Student: The target is a cyanobacterial acyl carrier protein, with this sequence: MTQIQTTSSFTTESIQAWFIAQIAEQTSIDPEDIDVNDRFDNFGLNSARAMLIASRAEKMLGFQLSPSWLWHYPTIAGLSQRLAEEAQQLEADLLQTLDHRNPSPSPQRNRNQINS

The starting design is a 78-residue minibinder: PSRRERILAVVAKVQKKKKGVRFELIDEAAGVFVIRLEMEDGSGKMNYIVLPKFSDAEVESELEKRYDLLVRAVRKNN

Co-folded model of the target and the binder:
């Protein structure tokens, strides 16, 4: 049986790179100097800039980013991993729909005989 | 040409080949880009993150794969 391999665009690494880019832009810290294991509140973002980054993350990810996520995952690395898991699950659900609902034209017997 | 210009050129190239879906750069910071694919009839959308290390060819290939996924997912939900 042929394996179907799919890869989400939303990996821990891609989301991490996205957060690094956003924080660098808002703080003028060199992206290479942003430590993904530092807490978000250590980067000097004011509330407005933090909310802007969160809003952009929601637009990018396509789902809401609850404030409780930052409480549980207060670093770039931790949050990115958790968000990647969520995004990959949503994409896997989409791809499973495509696999299970393959419209291959099989000449099936016992189709419903009720005709309009 | 700058990286932004190359990414926009790739998006435009795929846009010309793939009908029924609008491709749009919706976010950019520090060499990371986010491209949105959206059905023109509003029936579905998805996003794709372009990392600094991706080549123009990789971006083009992934956008085409994302197009196929979006179109097929929407068609099954009709």
């Amino acid at each position: 049986m042929t394996q179907i391999q799919t890869t989400s665009s939303f990996t821990t690494e891609s989301i991490q790179a996205w957060f690094i880019a956003q924080i660098a832009e808002q703080t003028s810290i060199d992206p290479e100097d942003i430590d993904v294991n530092d807490r978000f509140d250590n980067f000097g973002l004011n509330s407005a800039r933090a909310m802007l980054i969160a809003s952009r993350a929601e637009k990018m990810l396509g789902f809401q980013l609850s404030p409780s996520w930052l409480w549980h995952y207060p670093t770039i690395a931790g949050l990115s991993q958790r968000l990647a898991e969520e995004a990959q699950q949503l994409e896997a659900d989409l791809l499973q729909t495509l696999d299970h609902r393959n419209p291959s034209p099989s000449p099936q017997r016992n189709r419903n005989q009720i005709n309009s | 040409p700058s990286r932004r210009e190359r990414i926009l050129a790739v998006v435009a190239k795929v846009q010309k080949k793939k009908k029924g879906v609008r491709f749009e750069l919706i976010d950019e910071a520090a060499g990371v880009f986010v491209i949105r694919l959206e059905m023109e009839d509003g029936s579905g959308k998805m996003n794709y993150i372009v990392l600094p290390k991706f080549s123009d060819a990789e971006v083009e290939s992934e956008l085409e794969k994302r197009y196929d996924l979006l179109v097929r997912a929407v068609r099954k939900n009709n």

Where do they meet?

Tutor: Every structure and outcome here comes from computation, not measurement. The binder lays its strands across the target's helices and an adjoining loop. Binder Val32, Val34 and Ile49 cover a largely hydrophobic patch that includes target Phe10, Trp18, Ala21 and Met60, while binder Asp27, Asn47 and Arg66 supply hydrogen bonds.

Student: How does the mutant I26V/D27V/A73R fare?

Tutor: It scores far below the start. Binder Ile26 originally rests against target Lys59, and binder Asp27 hydrogen-bonds to target Trp18 and Gln22, which a valine side chain cannot do. Binder Ala73, which grazes target Leu98, gains bulk and charge. No reliable pose emerges, so the new contacts are unknown.

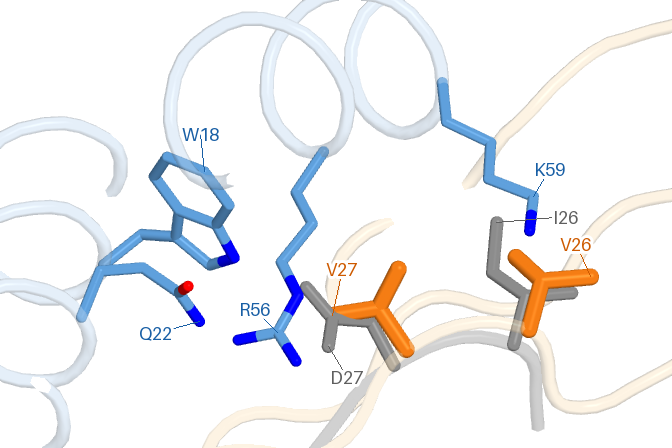
Binder swaps D27V and I26V near target Trp18, Gln22 and Lys59, with old side chains gray, new ones orange and target residues blue. Dashes in these pictures mark polar contacts in a single prediction; the text goes by what most predictions agree on, which may be fewer bonds.

Student: What about A29K/N47R/I49L?

Tutor: The calculation strongly disfavors it and cannot place the binder with confidence. In the start, binder Ala29 lies against target Ala21, Gln22 and Glu25, and binder Asn47 hydrogen-bonds to the target backbone at Lys59 and Met60. Long, charged replacements may not fit, and leucine's different branching may suit binder position 49 less well.

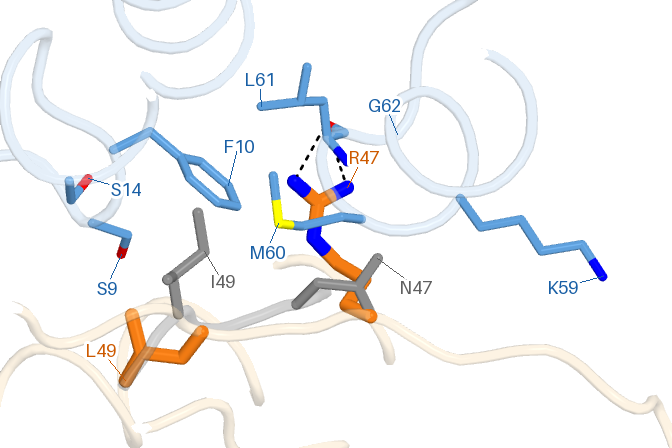
Binder swaps N47R and I49L near target Phe10, Ser14, Lys59 and Met60.

Student: And V32M/Y48L/K76I?

Tutor: This is predicted to weaken binding greatly. Binder Val32 normally nestles against target Trp18 and Ala21, where a longer methionine could crowd. Binder Tyr48, against target Ser9, and binder Lys76, against target Thr97 and Leu98, change too, and there is no dependable structure to show the consequences.

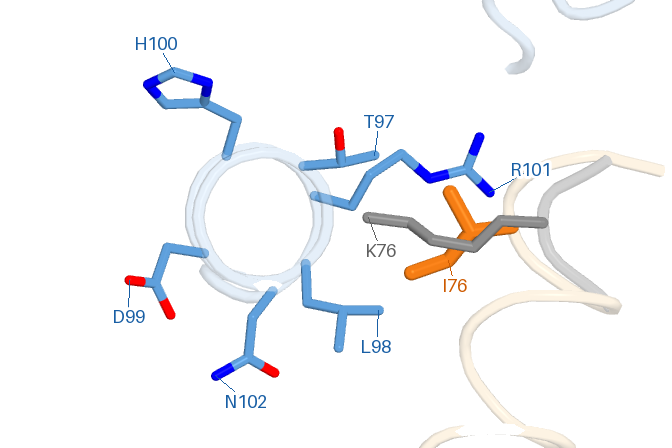
Binder swap K76I near target Thr97 and Leu98.

Student: What happens with V32T/Y48H/I49V?

Tutor: It scores below the start, with an uncertain pose. Threonine keeps the shape of binder Val32 but brings a hydroxyl to a nonpolar contact. Valine shortens binder Ile49, which reaches target Phe10, Ser14 and Met60. Poorer hydrophobic packing is plausible, though the histidine could also contribute.

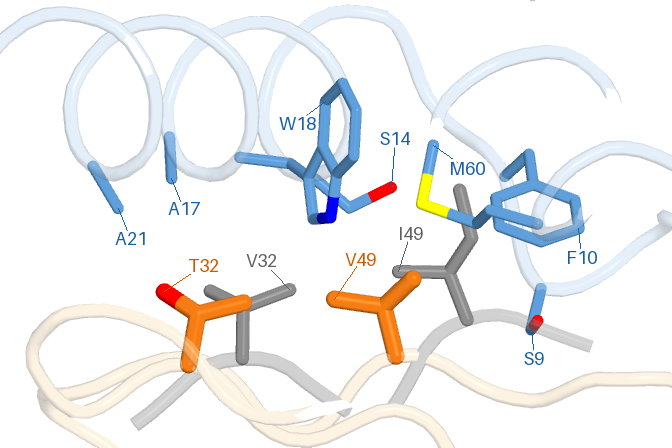
Binder swaps I49V and V32T near target Phe10, Trp18, Ala21 and Met60.

Student: How about Y48D/L69A/R72Y?

Tutor: The modelled interaction gets much weaker, so the start remains the best design so far. Binder Leu69 only brushes target Leu95 beforehand, and binder Arg72 has no lasting contact. Trading the ring beside target Ser9 for aspartate, a poor strand former, may matter, but no trustworthy pose confirms it.

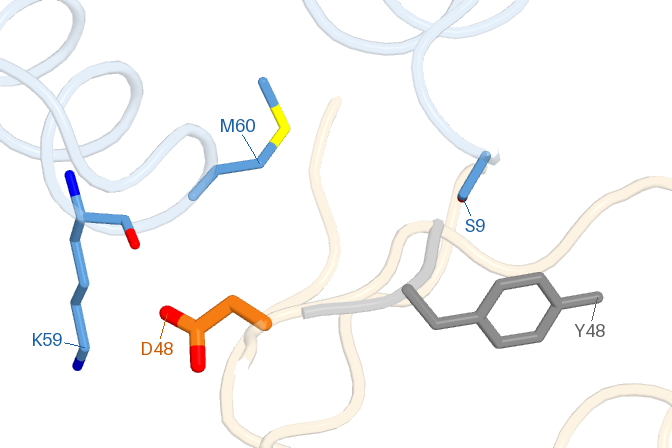
Binder swap Y48D, overlaid on the earlier pose, near target Ser9, Lys59 and Met60.

Student: What does L51S/Y67W/K76A do?

Tutor: It scores above the start and becomes the best design so far. Binder Ser51 gives up leucine's contact with target Ser14, binder Trp67 finds no stable partner, and binder Ala76 keeps target Leu98 but loses Thr97.

The pose also shifts. Binder Ser43 and Lys45 now form backbone-to-backbone hydrogen bonds with target Ile4, while the bonds from binder Asp27 to target Trp18 and from binder Ile49 to target Ser9 disappear. The new pairing may explain the gain, but no single swap can be credited. All three carry forward.

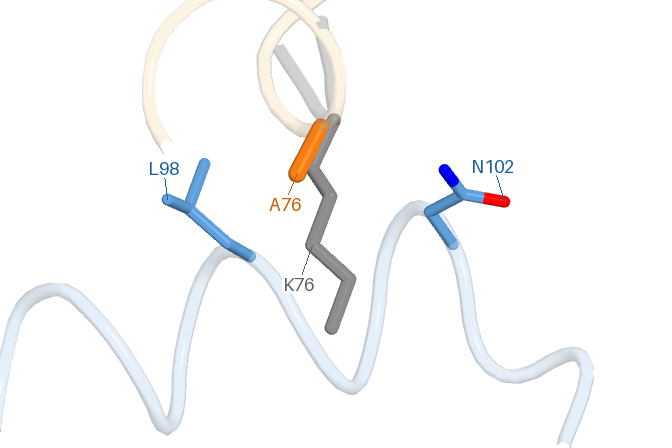
Binder swap K76A near target Leu98 and Asn102, with the old binder overlaid on the new pose.

Student: From there, what about Y48T/S51I/K65L?

Tutor: It scores far below the best design so far. Where binder Tyr48 leans on target Ser9, threonine makes a backbone hydrogen bond to it and touches target Phe10. Binder positions 51 and 65 hold no persistent contact before or after. The binder moves and loses its pairing with target Ile4, which the new contacts may not offset.

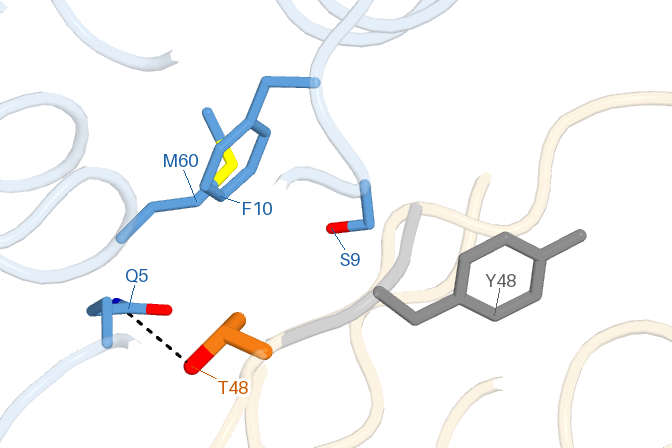
Binder swap Y48T near target Ser9 and Phe10.

Student: And A29R/I49V/R66W?

Tutor: It is expected to reduce affinity sharply, and its placement is unresolved. In the best design so far, binder Ile49 touches target Phe10, Ser14, Ile15, Trp18 and Met60, a space valine may underfill. The other swaps add a long side chain beside target Ala21 and a bulky ring beside target Ser9.

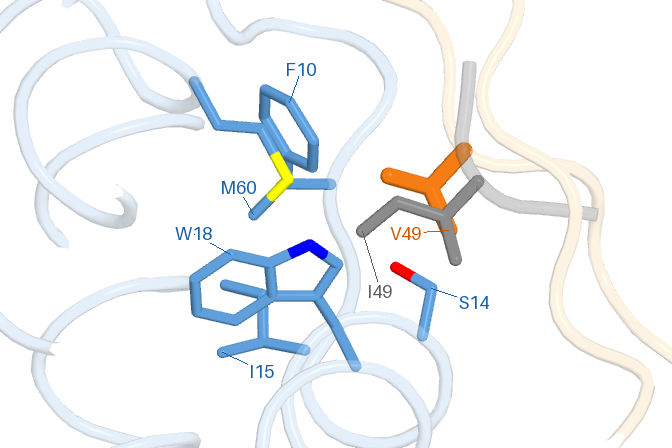
Binder swap I49V near target Phe10, Ser14, Ile15, Trp18 and Met60.

Student: How does D27Y/M46W/I49T compare?

Tutor: It is heavily disfavored by the calculation. With no convincing pose, I can only infer that threonine is too small and polar for the surroundings of binder Ile49. Large rings also replace binder Asp27, now just skimming target Trp18 and Gln22, and binder Met46, which lies against target Ser9.

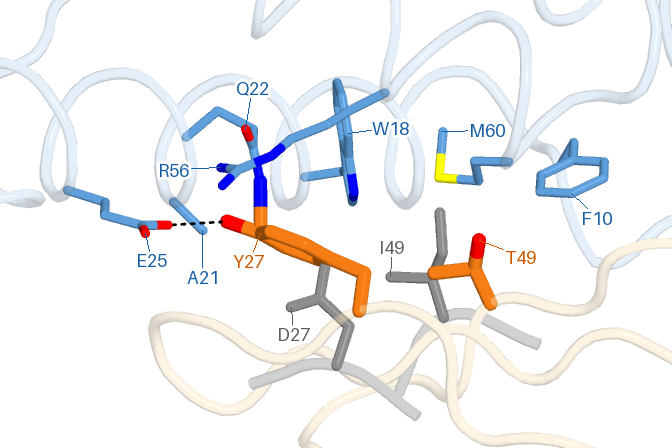
Binder swaps I49T and D27Y near target Phe10, Trp18, Gln22 and Met60.

Student: What about Y48N/L70E/A76G?

Tutor: Predicted binding weakens greatly, and no clear arrangement emerges. The binder loses the ring against target Ser9 and the methyl against target Leu98, and gains a charge where it grazes target Thr6. Glycine might also loosen the binder's helix.

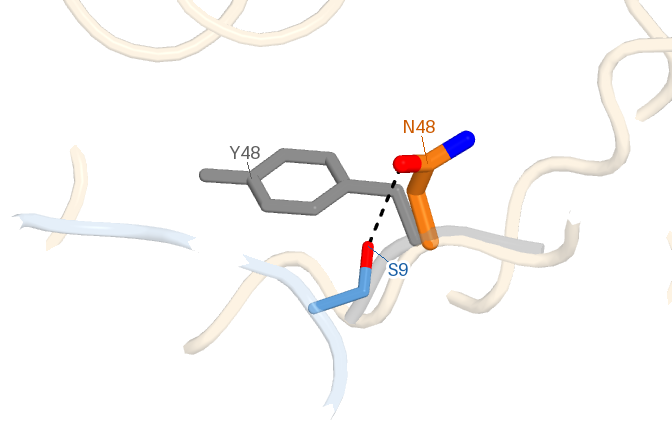
Binder swap Y48N near target Ser9.

Student: And Y48T/S51I/F54Y?

Tutor: The modelled interaction gets stronger, making this the best design so far, with all three swaps kept. Unlike the serine it replaces, binder Ile51 settles against target Glu13, Ser14 and Ala17, a helical surface that a branched nonpolar group can cover. Binder Thr48 only brushes target Ser9, and binder position 54 still has no regular partner.

As the pose shifts, the pairing with target Ile4 goes, but hydrogen bonds return from binder Asp27, Asn47 and Ile49 to target Trp18, Lys59 and Ser9, respectively. Y48T/S51I also appears in the disfavored mutant with K65L, so the difference lies in keeping binder Lys65, adding Tyr54, or both. Direct contacts don't say which.

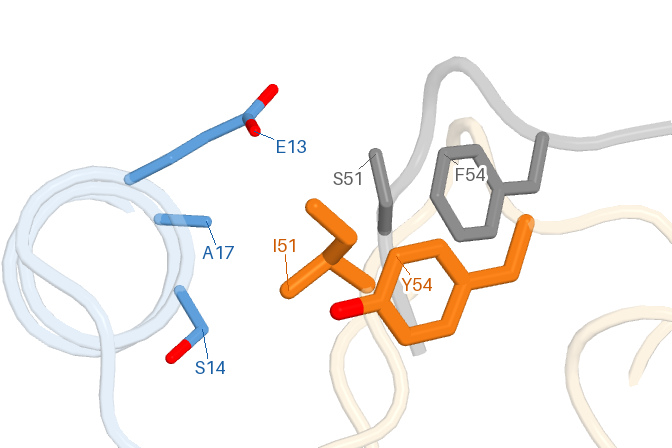
Binder swaps S51I and F54Y, shown with target Glu13, Ser14 and Ala17.

Student: What does I7V/E40V/K65L give?

Tutor: It scores far below the best design so far and yields no reliable pose. Binder Ile7, Glu40 and Lys65 have no sustained hold on the target, so contacts don't explain this. K65L recurs in a disfavored mutant, which is suggestive, but it is not isolated.

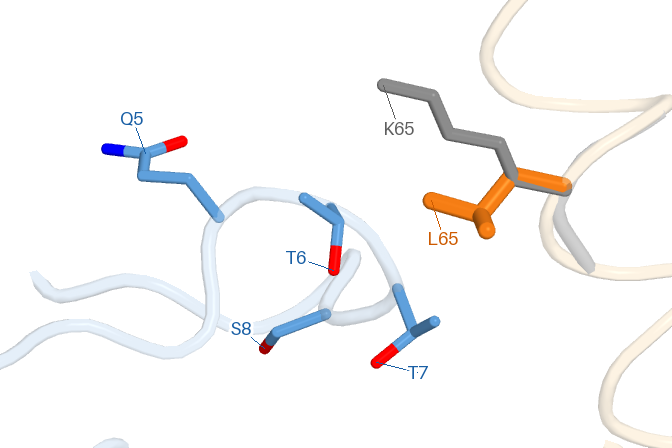
Binder swap K65L, overlaid on the earlier pose, with target Gln5 through Ser8.

Student: How about N47H/R66I/R72E?

Tutor: A large loss of affinity is expected. In the best design so far, binder Arg66 hydrogen-bonds to the backbone of target Thr7 and forms a salt bridge with target Glu91; an isoleucine side chain can do neither. The other swaps may disturb binder Asn47's bonds to the target backbone and binder Arg72's contact with target Leu98. The mutant's own geometry is uncertain.

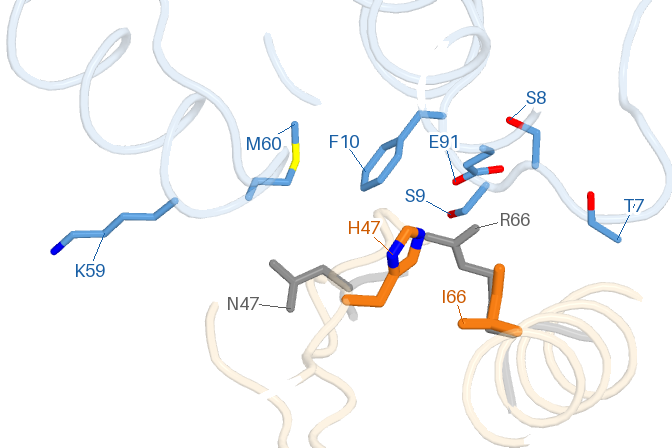
Binder swaps N47H and R66I, overlaid on the earlier pose, near target Thr7, Lys59, Met60 and Glu91.

Student: What happens with D27Y/V34I/L69H?

Tutor: The calculation disfavors it by a wide margin, without settling on a pose. Tyrosine probably cannot reproduce binder Asp27's bonds to target Trp18 and Gln22. Isoleucine adds bulk where binder Val34 meets target Met60, and histidine adds polarity where binder Leu69 now meets target Glu91 and Leu95.

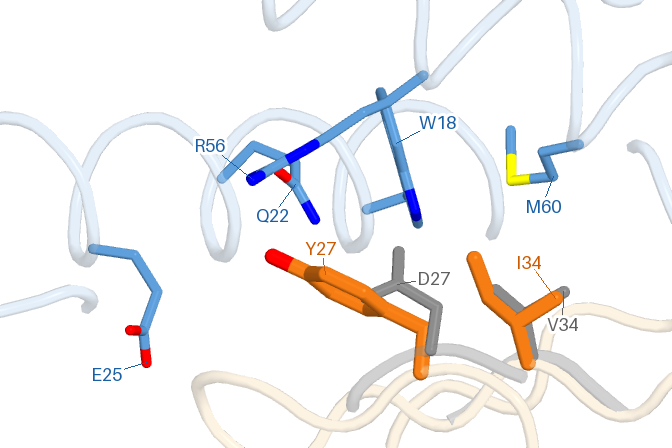
Binder swaps D27Y and V34I, overlaid on the earlier pose, near target Trp18, Gln22 and Met60.

Student: And A29K/I49T/L69Y?

Tutor: The modelled interaction gets far weaker. Threonine again brings a hydroxyl to the patch around target Phe10, Ile15 and Met60, while larger side chains may crowd target Ala21 and Leu95. These are inferences, since the binder cannot be placed reliably.

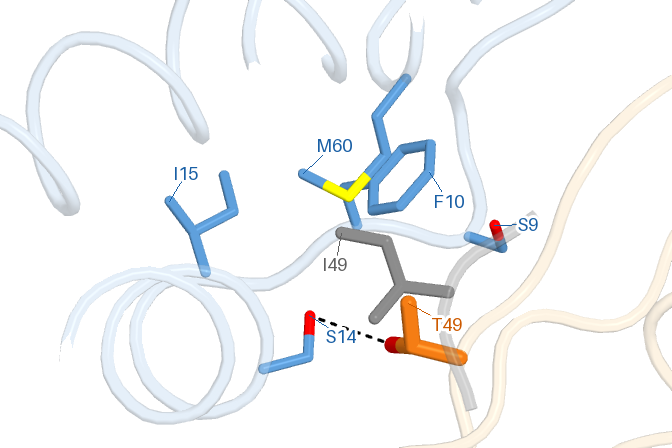
Binder swap I49T near target Phe10, Ser14, Ile15 and Met60.

Student: What about A29R/I51R/R66K?

Tutor: It is predicted to weaken binding substantially, with no dependable pose. Binder Ala29 and Ile51 sit beside target Glu25 and Glu13, respectively, so arginines might look attractive. Both also touch target alanines, however, where compact nonpolar groups may fit better. Lysine keeps the charge of binder Arg66 but has less reach and fewer hydrogen-bond donors.

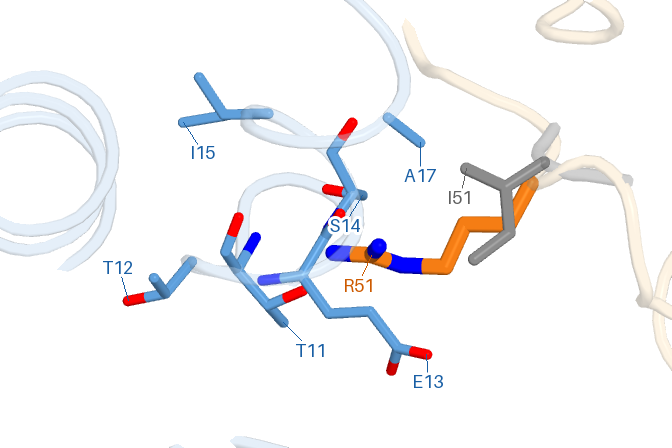
Binder swap I51R, overlaid on the earlier pose, near target Glu13, Ser14 and Ala17.

Student: Which design is best overall?

Tutor: The one carrying Y48T/L51I/F54Y/Y67W/K76A relative to the start. It scores far above the starting design, and its predicted interface is confident. Its sequence is: PSRRERILAVVAKVQKKKKGVRFELIDEAAGVFVIRLEMEDGSGKMNTIVIPKYSDAEVESELEKRWDLLVRAVRANN

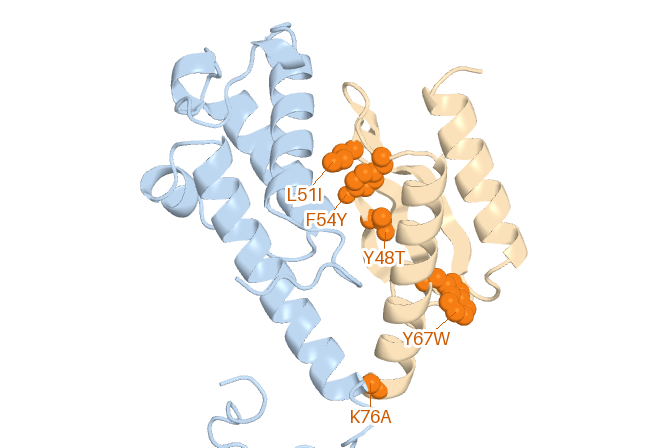
The final complex, with the target pale blue, the binder pale orange and side chains that differ from the start as orange spheres.

Student: So what does this target want from a binder?

Tutor: The predictions favor compact nonpolar side chains at the center: binder Ala29, Ala30 and Val32 around target Ala21, binder Val34 on target Met60, and binder Ile49 against target Phe10, Ile15 and Met60. Binder Ile51 can extend that surface to target Ala17, depending on the accompanying swaps.

Around this center they favor matched polar groups: binder Asp27 for target Trp18 and Gln22, binder Asn47 for the target backbone, and positive binder Lys53 and Arg66 for target Glu13 and Glu91. Binder Leu69, Arg72, Ala73 and Ala76 cover the target's Leu94, Leu95 and Leu98.

Because the swaps come in groups, each positional rule is tentative. Still, the predictions argue against long positive residues at binder position 29, leucine at 65, and replacing binder Asp27, Asn47 or Arg66. Most consistently, they favor keeping isoleucine at binder position 49 over leucine, valine or threonine.